# Side-chain replacements in a nanobody against a DUF4258 protein

Our target is a DUF4258 domain-containing protein from Methanosarcinales.

Target sequence: MSVNHEKLKYFLTEDAFIISNHARVRMFQRNISTDNIKEVIVYGQIIEDYPEDEPCPSALFFAYSEGRPCHVVVAECEDHARIITVYIPENNKWIDYIFRRDQR

Starting nanobody, numbered sequentially along the chain: EVQLLESGGGLVQPGGSLRLSCAASGFTVRNAAMSWVRQAPGKGPEWVSGITAREDTTYYADSVKGRFTISRDNSKNTLYLQMNSLRAEDTAVYYCAKYQRPIDDDSAENYRGQGTLVTVSS

Backbone model:
């Protein structure tokens, strides 16, 4: 149900992952590399879990990579990871890049 | 369906204490980054405290640091805010919040409950 961080690290280091079309667009728009994504998953912190996600459970990861705060949403499928989205969290929308500011 | 129910508010004198509760259903509190947010009359919302998923790392706004303690009891699926040394400026409606999965950094809304009123007055 909740993703297994060690399993995701394994998938990323073995290149057993795919990048969604949405995430590829975000990578281009934000100049985020595959290496940035790997660094965030391997060395970063899970800050939110989405165990009810279909088709596979997912989580939000946070780390600094190349001096920038980065968020990556990744799903753990049975035999691979799926990079769902990636972005550079804005300070005016996130507290310490971990908690969302109230949006009302 | 995600539901959050805040309770434990009330009238208390300056220097007093209250413990707020947030009973959660539709998700497991251990799996979520969760926050307490407050809104004083006529003011915008103010983030108070947060706790990370899994590892229980806690964070506090400067205005409450040292006086408030966020915690959770995973067996009761409940988030808490212990508020000590209360001051008049702590008067507000307090909400617990859980976030939706982001599509990007500005697309998701928070789930929050109806809130619980804390009034600190002599």
């Amino acid at each position: 149900m909740s993703v297994n961080h060690e399993k995701l690290k394994y998938f990323l280091t073995e290149d057993a992952f795919i990048i969604s079309n949405h995430a590829r667009v975000r990578m281009f728009q934000r100049n985020i590399s595959t290496d940035n994504i790997k660094e965030v998953i391997v060395y970063g912190q899970i800050i939110e879990d989405y165990p009810e996600d279909e088709p596979c459970p997912s989580a939000l990861f946070f780390a600094y990579s190349e001096g920038r705060p980065c968020h990556v949403v990744v799903a753990e499928c049975e035999d691979h990871a799926r990079i769902i989205t990636v972005y550079i969290p804005e300070n005016n929308k996130w507290i310490d890049y971990i908690f969302r500011r109230d949006q009302r | 369906e995600v539901q959050l129910l805040e309770s434990g508010g009330g009238l208390v004198q300056p220097g007093g204490s209250l413990r707020l509760s947030c009973a959660a259903s539709g998700f497991t509190v251990r799996n979520a980054a969760m926050s307490w947010v407050r809104q004083a009359p006529g003011k915008g919302p103010e983030w108070v405290s947060g706790i990370t998923a899994r590892e229980d790392t806690t964070y506090y706004a400067d205005s409450v640091k040292g006086r408030f303690t966020i915690s959770r009891d995973n067996s009761k699926n409940t988030l808490y805010l212990q508020m000590n040394s209360l001051r008049a400026e702590d008067t507000a409606v307090y909400y617990c919040a859980k976030y939706q999965r982001p599509i990007d950094d500005d697309s998701a809304e928070n789930y929050r409950g109806q809130g619980t009123l804390v009034t600190v007055s002599s």

Nothing here is measured at the bench: every structure and every change in binding is a model's prediction.

## 1. G50V

We begin in CDR2 with G50V, which is predicted to bind worse than our baseline, the starting nanobody. The binder's Gly50 just grazes target Phe99, and with valine the model cannot place the binder reliably. A branched side chain may crowd a space that glycine leaves open. We keep glycine.

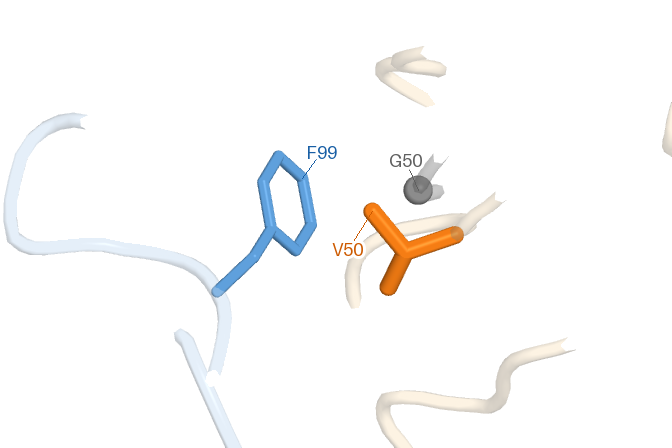
G50V beside target Phe99, with the old side chain in gray, the new one in orange and the target in blue. Each close-up shows one of several predicted models, with close polar atoms joined by dashes; the text follows the consensus of the predictions, so the two can differ.

## 2. D104R

In CDR3, D104R scores below the baseline. The binder's Asp104 lies against target Arg26 and forms a salt bridge with it. We have no dependable structure for the variant, but swapping that attraction for two neighboring positive charges is a plausible cost.

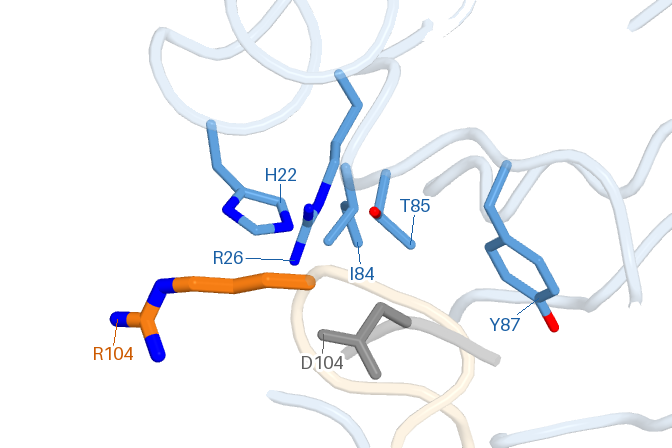
D104R laid onto the baseline pose, near target His22, Arg26 and Thr85.

## 3. N31Y/I103L

With N31Y/I103L, predicted affinity is about the same. In CDR1, Tyr31 trades asparagine's hydrogen bond to target Ser2 for packing, and keeps the backbone pairing with target Asp49. In CDR3, Leu103 makes the same backbone hydrogen bonds as isoleucine, to target His22 and Thr85. Notice how much of this is main-chain work, which may explain the tolerance. Neither replacement goes forward.

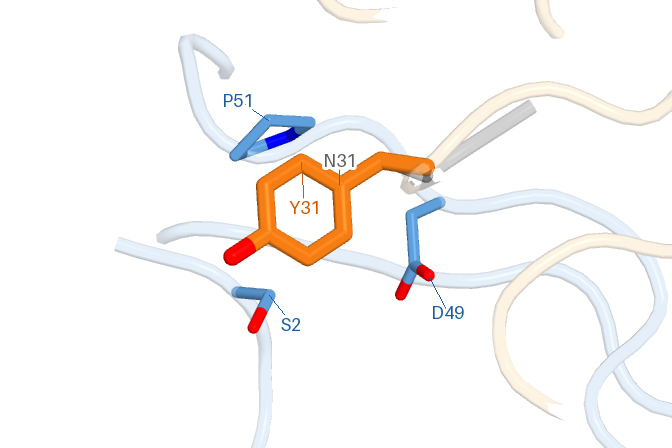
N31Y with target Ser2, Asp49 and Pro51.

## 4. Y59W/R101W

Y59W/R101W underperforms in silico. In the baseline, CDR2's Tyr59 rests on target Asp96, Ile98 and Phe99, while CDR3's Arg101 lies along target Tyr50 and Val73 and pairs with Asp53. The variant's placement is uncertain. Tryptophan is bulkier than either residue and cannot form a salt bridge, but we cannot tell which replacement does the harm.

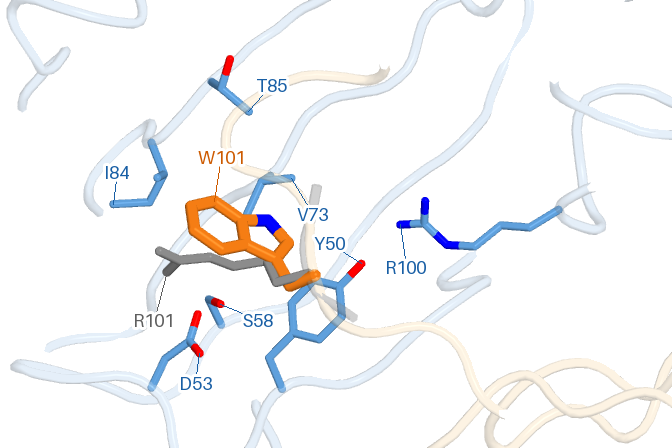
R101W among target Tyr50, Asp53, Ser58 and Val73.

## 5. R101S

Predicted binding is weaker with R101S, a single replacement that isolates the binder's Arg101. No clear binding geometry emerges. Serine has neither the charge to pair with target Asp53 nor the length to lie along Tyr50 and Val73, so either loss could matter.

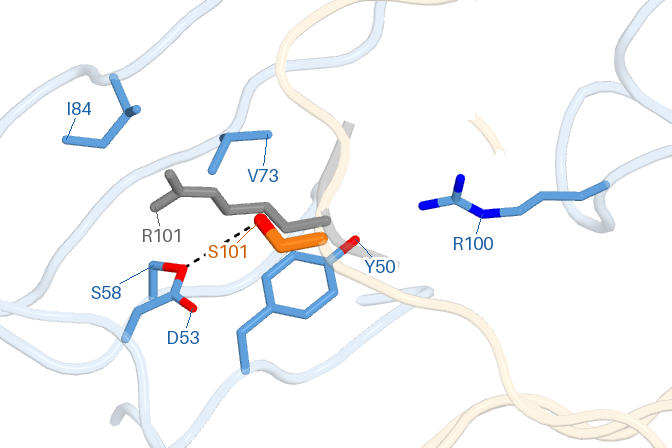
R101S with target Tyr50, Asp53 and Val73.

## 6. R101L/A108E

Next comes R101L/A108E, and predicted affinity is lower. Leucine offers hydrocarbon surface but no charge for target Asp53. The binder's Ala108, also in CDR3, only brushes target Arg100. A glutamate might in principle pair with that arginine, but the modelled complex is too uncertain to show it, and the two effects cannot be separated.

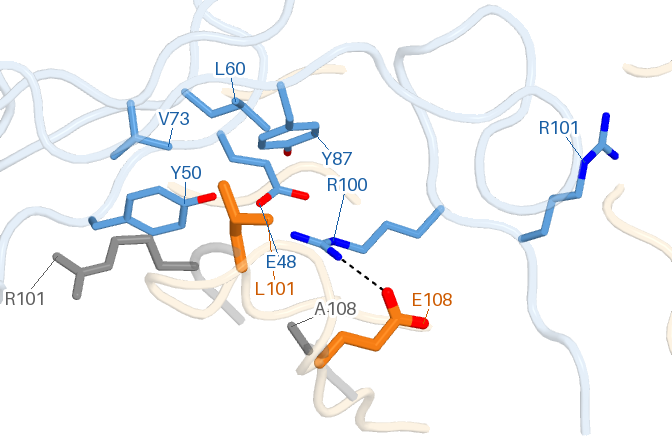
R101L/A108E with target Glu48, Tyr50, Val73 and Arg100.

## 7. D106Y

D106Y is predicted to bind worse. In the baseline, CDR3's Asp106 sits against target Lys93, an acid beside a base. Tyrosine removes the charge and adds a large ring. Either could be the trouble, and we have no trustworthy structure to decide.

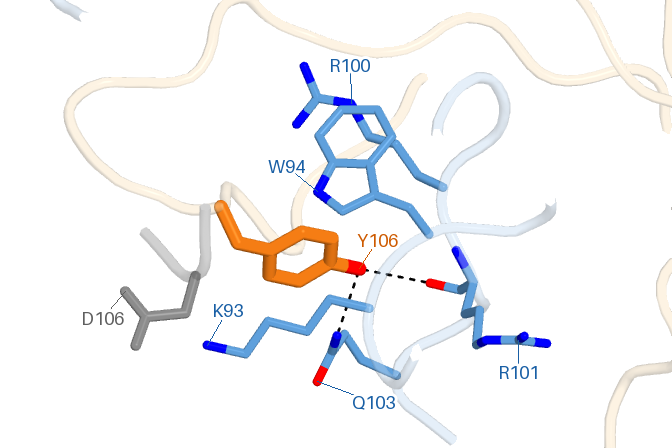
D106Y near target Lys93, Trp94 and Arg100.

## 8. I51V/D106Q

The pair I51V/D106Q scores below the baseline. CDR2's Ile51 has only marginal contact with target Phe99, and the variant's contacts are unresolved. Glutamine, like tyrosine, removes the negative charge beside target Lys93. That fits a preference for aspartate at 106, although the shorter side chain at 51 may contribute.

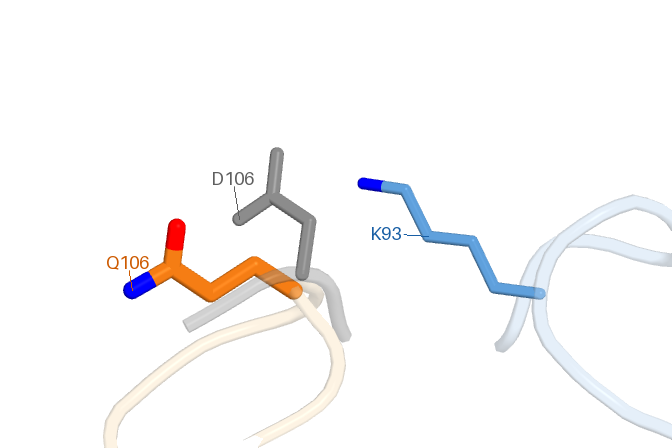
D106Q beside target Lys93.

## 9. P102I

With P102I, predicted binding is weaker. The binder's Pro102 nestles against target Leu60 and Tyr87. Isoleucine is also hydrophobic, yet the model finds no convincing fit. We might infer that proline's compact ring, or its restraint on the CDR3 backbone, matters more than greasiness alone.

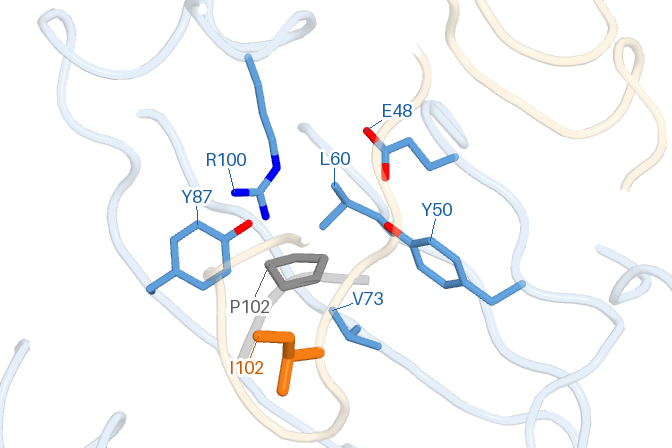
P102I overlaid on the baseline pose, with target Tyr50, Leu60 and Tyr87.

## 10. A108Q/N110W

A108Q/N110W underperforms the baseline in silico. Both original CDR3 residues skim the target's tail: Ala108 near Arg100, and Asn110 near Arg100, Arg101, Asp102 and Arg104. Both replacements add bulk, perhaps more than fits, but without a reliable complex we cannot single out either.

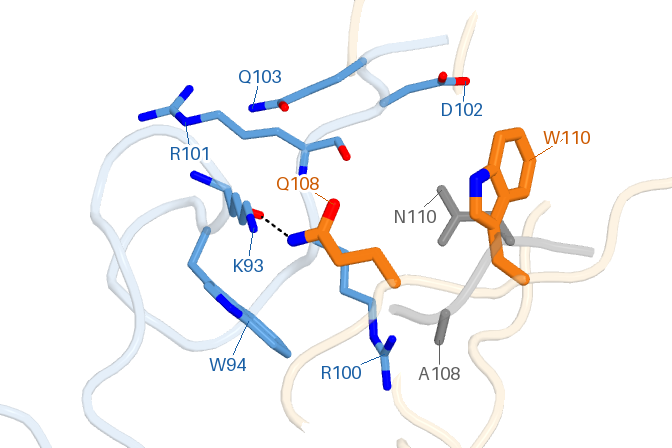
A108Q/N110W with target Trp94, Arg100, Arg101 and Asp102.

## 11. D104W/D105W

Predicted affinity is lower for D104W/D105W. The binder gives up Asp104, the partner of target Arg26, and Asp105, which touches target Tyr87 and hydrogen-bonds to the backbone of Glu90. Where the tryptophans settle is unclear, but two large rings seem poor substitutes for these short polar side chains.

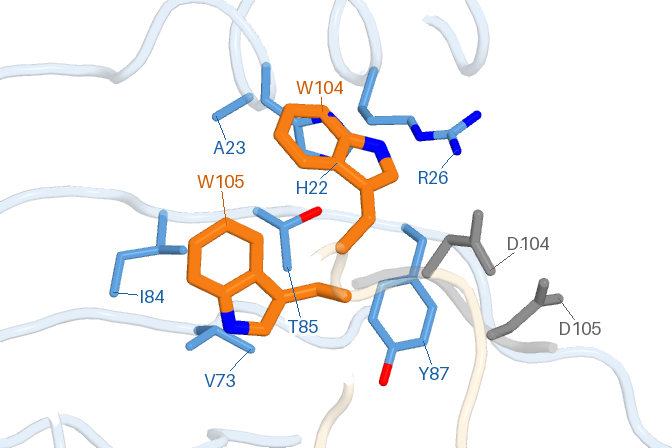
D104W/D105W laid onto the baseline pose, near target His22, Arg26 and Tyr87.

## 12. D105Y

D105Y on its own is predicted to bind worse. The binder's Asp105 lies close to the like-charged target Glu90, so you might expect a neutral residue to help. Perhaps aspartate's hydrogen bond to the Glu90 backbone outweighs the repulsion, or the ring is too large. The variant's geometry is too doubtful to say.

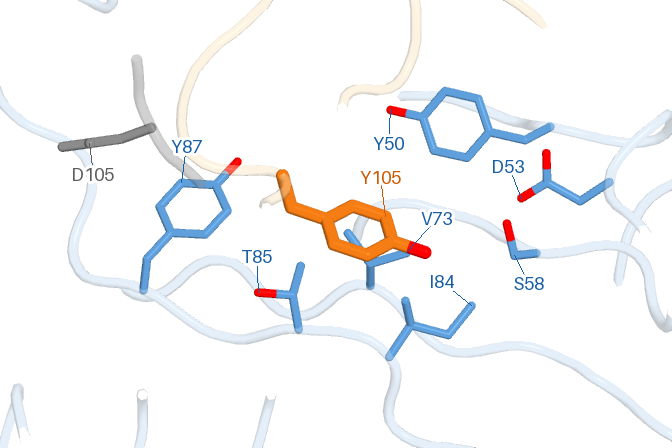
D105Y superposed on the baseline pose, with target Tyr50, Thr85 and Tyr87.

## 13. R54M/Y59I

Back in CDR2, R54M/Y59I scores below the baseline. The binder's Arg54 forms a salt bridge with target Asp49, hydrogen-bonds to the backbone of Val3 and leans on Ile46. Methionine cannot supply those polar interactions, and isoleucine at 59 removes the ring facing target Ile98 and Phe99. Either loss could explain the result, as the model settles on no firm arrangement.

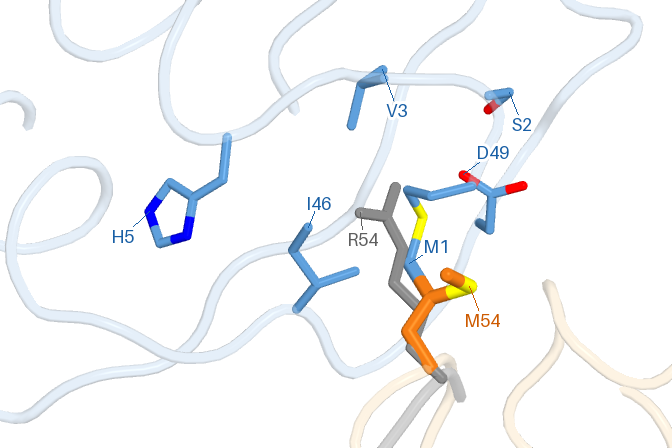
R54M with target Val3, Ile46 and Asp49.

## 14. R101M

R101M weakens predicted binding. Methionine is long and flexible like arginine, but uncharged, and its contacts cannot be read with confidence. Tryptophan, serine, leucine and methionine at binder position 101 all appear in poorer designs, serine and methionine as lone replacements. The simplest inference is that the salt bridge to target Asp53 matters.

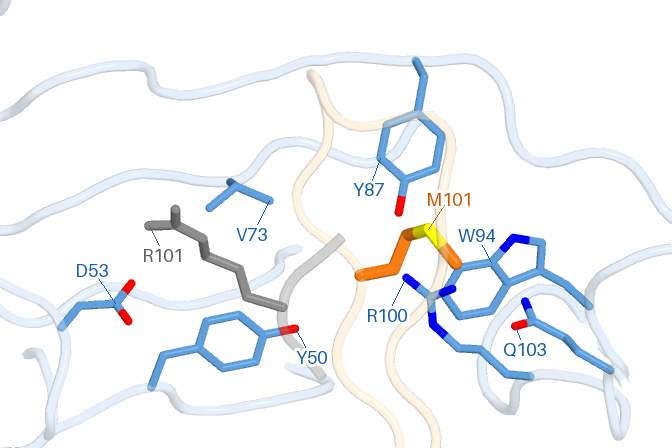
R101M overlaid on the baseline pose, with target Tyr50, Asp53 and Val73.

## 15. E55N/D104Y

E55N/D104Y is predicted to bind worse. CDR2's Glu55 hardly reaches target Gln45, whereas the binder's Asp104 holds the salt bridge to Arg26. That makes position 104 the likelier cause, in line with design 2, though a paired replacement and an uncertain structure leave this unproven.

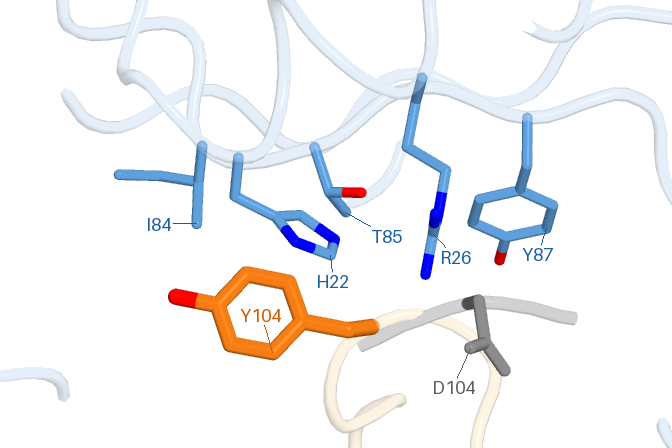
D104Y near target His22, Arg26 and Tyr87.

## 16. N110L

N110L outperforms the baseline in silico. Where the binder's Asn110 only skims the target's tail, Leu110 settles against target Asp102. Elsewhere, the binder's Asn31 gains contact with target Pro51.

Why might leucine suit such a charged stretch? Charged residues also offer carbon atoms for packing, and a medium-sized nonpolar side chain may cover them well. The tryptophan in design 10 may be too large, though it comes with a second replacement. We carry N110L forward as the new baseline.

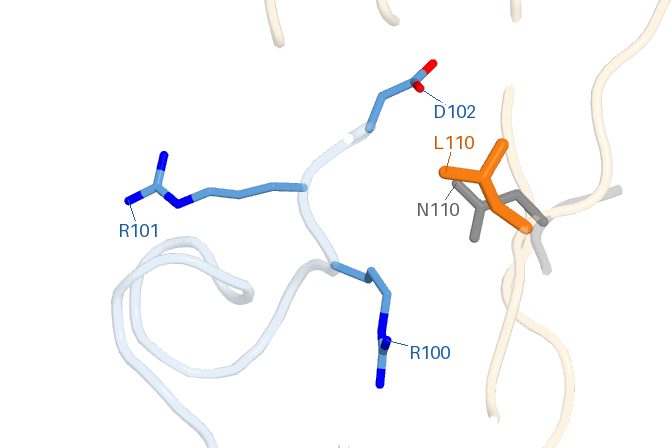
N110L with target Arg100, Arg101 and Asp102.

## 17. D104E/L110N

Predicted affinity is far lower with D104E/L110N. This design lengthens the acid facing target Arg26 and removes the leucine that rests on target Asp102, and it yields no credible complex. Undoing the previous gain presumably costs something, but this pair alone cannot apportion the loss. The baseline keeps Leu110.

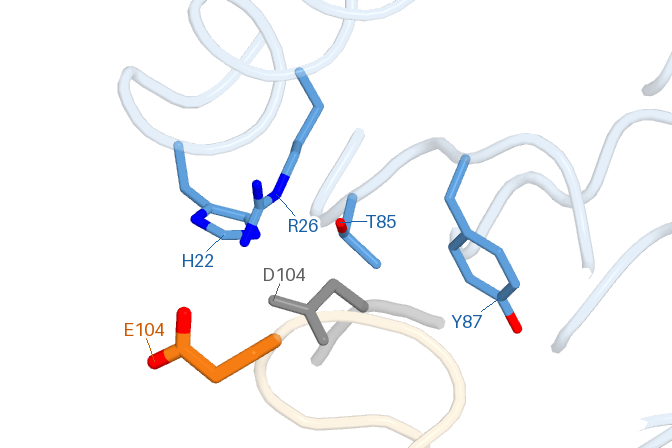
D104E, from the paired replacement, with target His22, Arg26, Thr85 and Tyr87.

## 18. D104E

D104E alone, with Leu110 retained, scores far below the baseline. So one extra methylene is enough for a large predicted loss, even with the charge preserved. The model cannot position this variant with any certainty, but the site by target Arg26 appears to need aspartate's short reach as well as its charge. That reading also fits arginine, tryptophan and tyrosine here. Asp104 stays.

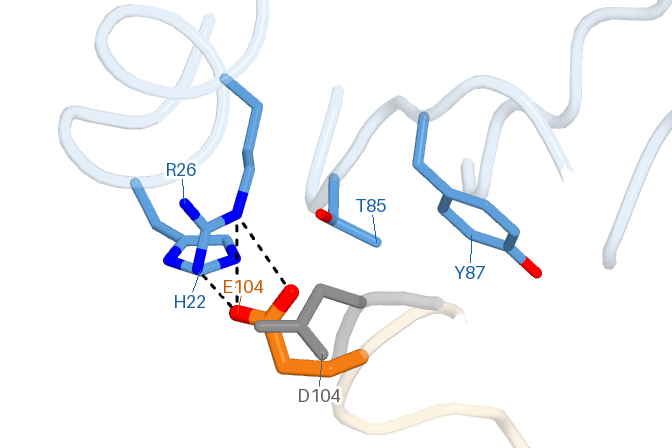
D104E as a single replacement, with target His22, Arg26, Thr85 and Tyr87.

## 19. Y99F/I103Q

Y99F/I103Q is predicted to bind far better. In the baseline, CDR3's Tyr99 lies against target Arg100 and hydrogen-bonds to its backbone. Phe99 gives up that bond but contacts target Glu48, Leu60 and Trp94 as well as Arg100. Without the hydroxyl, the ring may sit more snugly in this partly hydrophobic patch. Gln103, meanwhile, loses isoleucine's backbone hydrogen bonds to target His22 and Thr85, and only grazes Thr85.

The other loops adjust too. The binder's Ala33 gains packing and a backbone hydrogen bond with target Glu48, and its Thr52 shifts from target Ile98 to Phe99. In CDR3, Arg101 loses its packing against target Asp53 but keeps the salt bridge. The contacts make Phe99 a tempting explanation, but neither replacement is tested alone, so the credit belongs to the pair. We keep both.

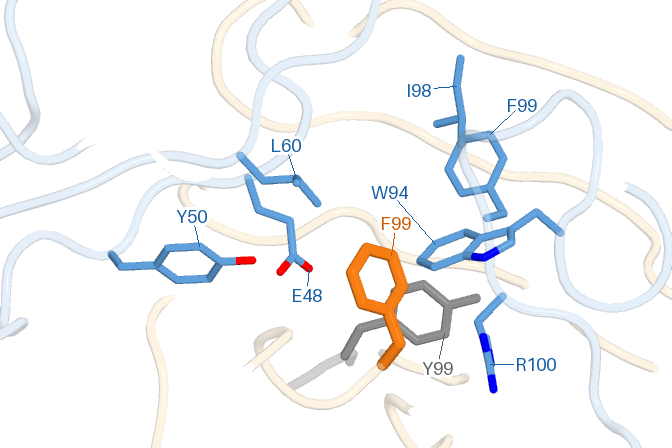
Y99F among target Glu48, Leu60, Trp94 and Arg100.

## What this target asks of a binder

The top-ranked design is number 19. It carries Y99F/I103Q/N110L, and its predicted binding is far stronger than that of the starting nanobody.

Final sequence: EVQLLESGGGLVQPGGSLRLSCAASGFTVRNAAMSWVRQAPGKGPEWVSGITAREDTTYYADSVKGRFTISRDNSKNTLYLQMNSLRAEDTAVYYCAKFQRPQDDDSAELYRGQGTLVTVSS

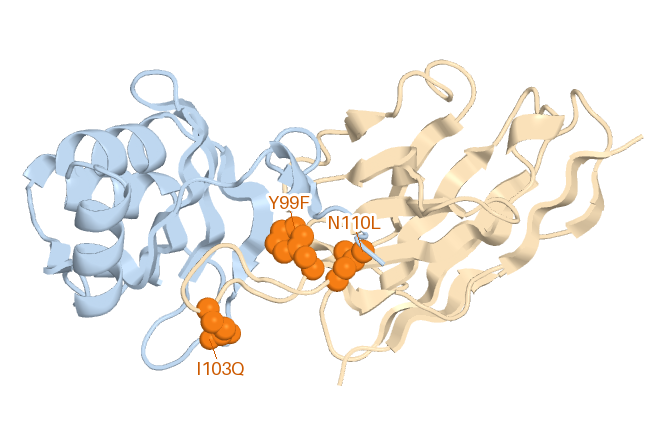
The whole final complex, with the target in pale blue, the binder in pale orange and the side chains that differ from the start as orange spheres.

First, the predictions favor precisely matched charges in CDR3: Asp104 for target Arg26, and Arg101 for target Asp53. In the final model, the binder's Arg54 also pairs with target Asp49, and framework Arg112 with target Asp102, although the former is never varied alone and the latter is never varied.

Second, they favor well-fitted nonpolar side chains: Pro102 on target Leu60 and Tyr87, Leu110 on target Arg100 and Asp102, and Phe99, accompanied by Gln103, in the patch around target Leu60 and Trp94. The binder's Trp47 and Tyr59 add aromatic contact around target Phe99. Position 31 pairs with target Asp49 through its backbone and appears more tolerant of change.

Finally, the predictions argue against valine in place of Gly50, aromatic rings in place of the aspartates at 104 to 106, and a neutral residue at 101. They disfavor even glutamate at 104: this target seems to want the matching charge on a side chain of matching length.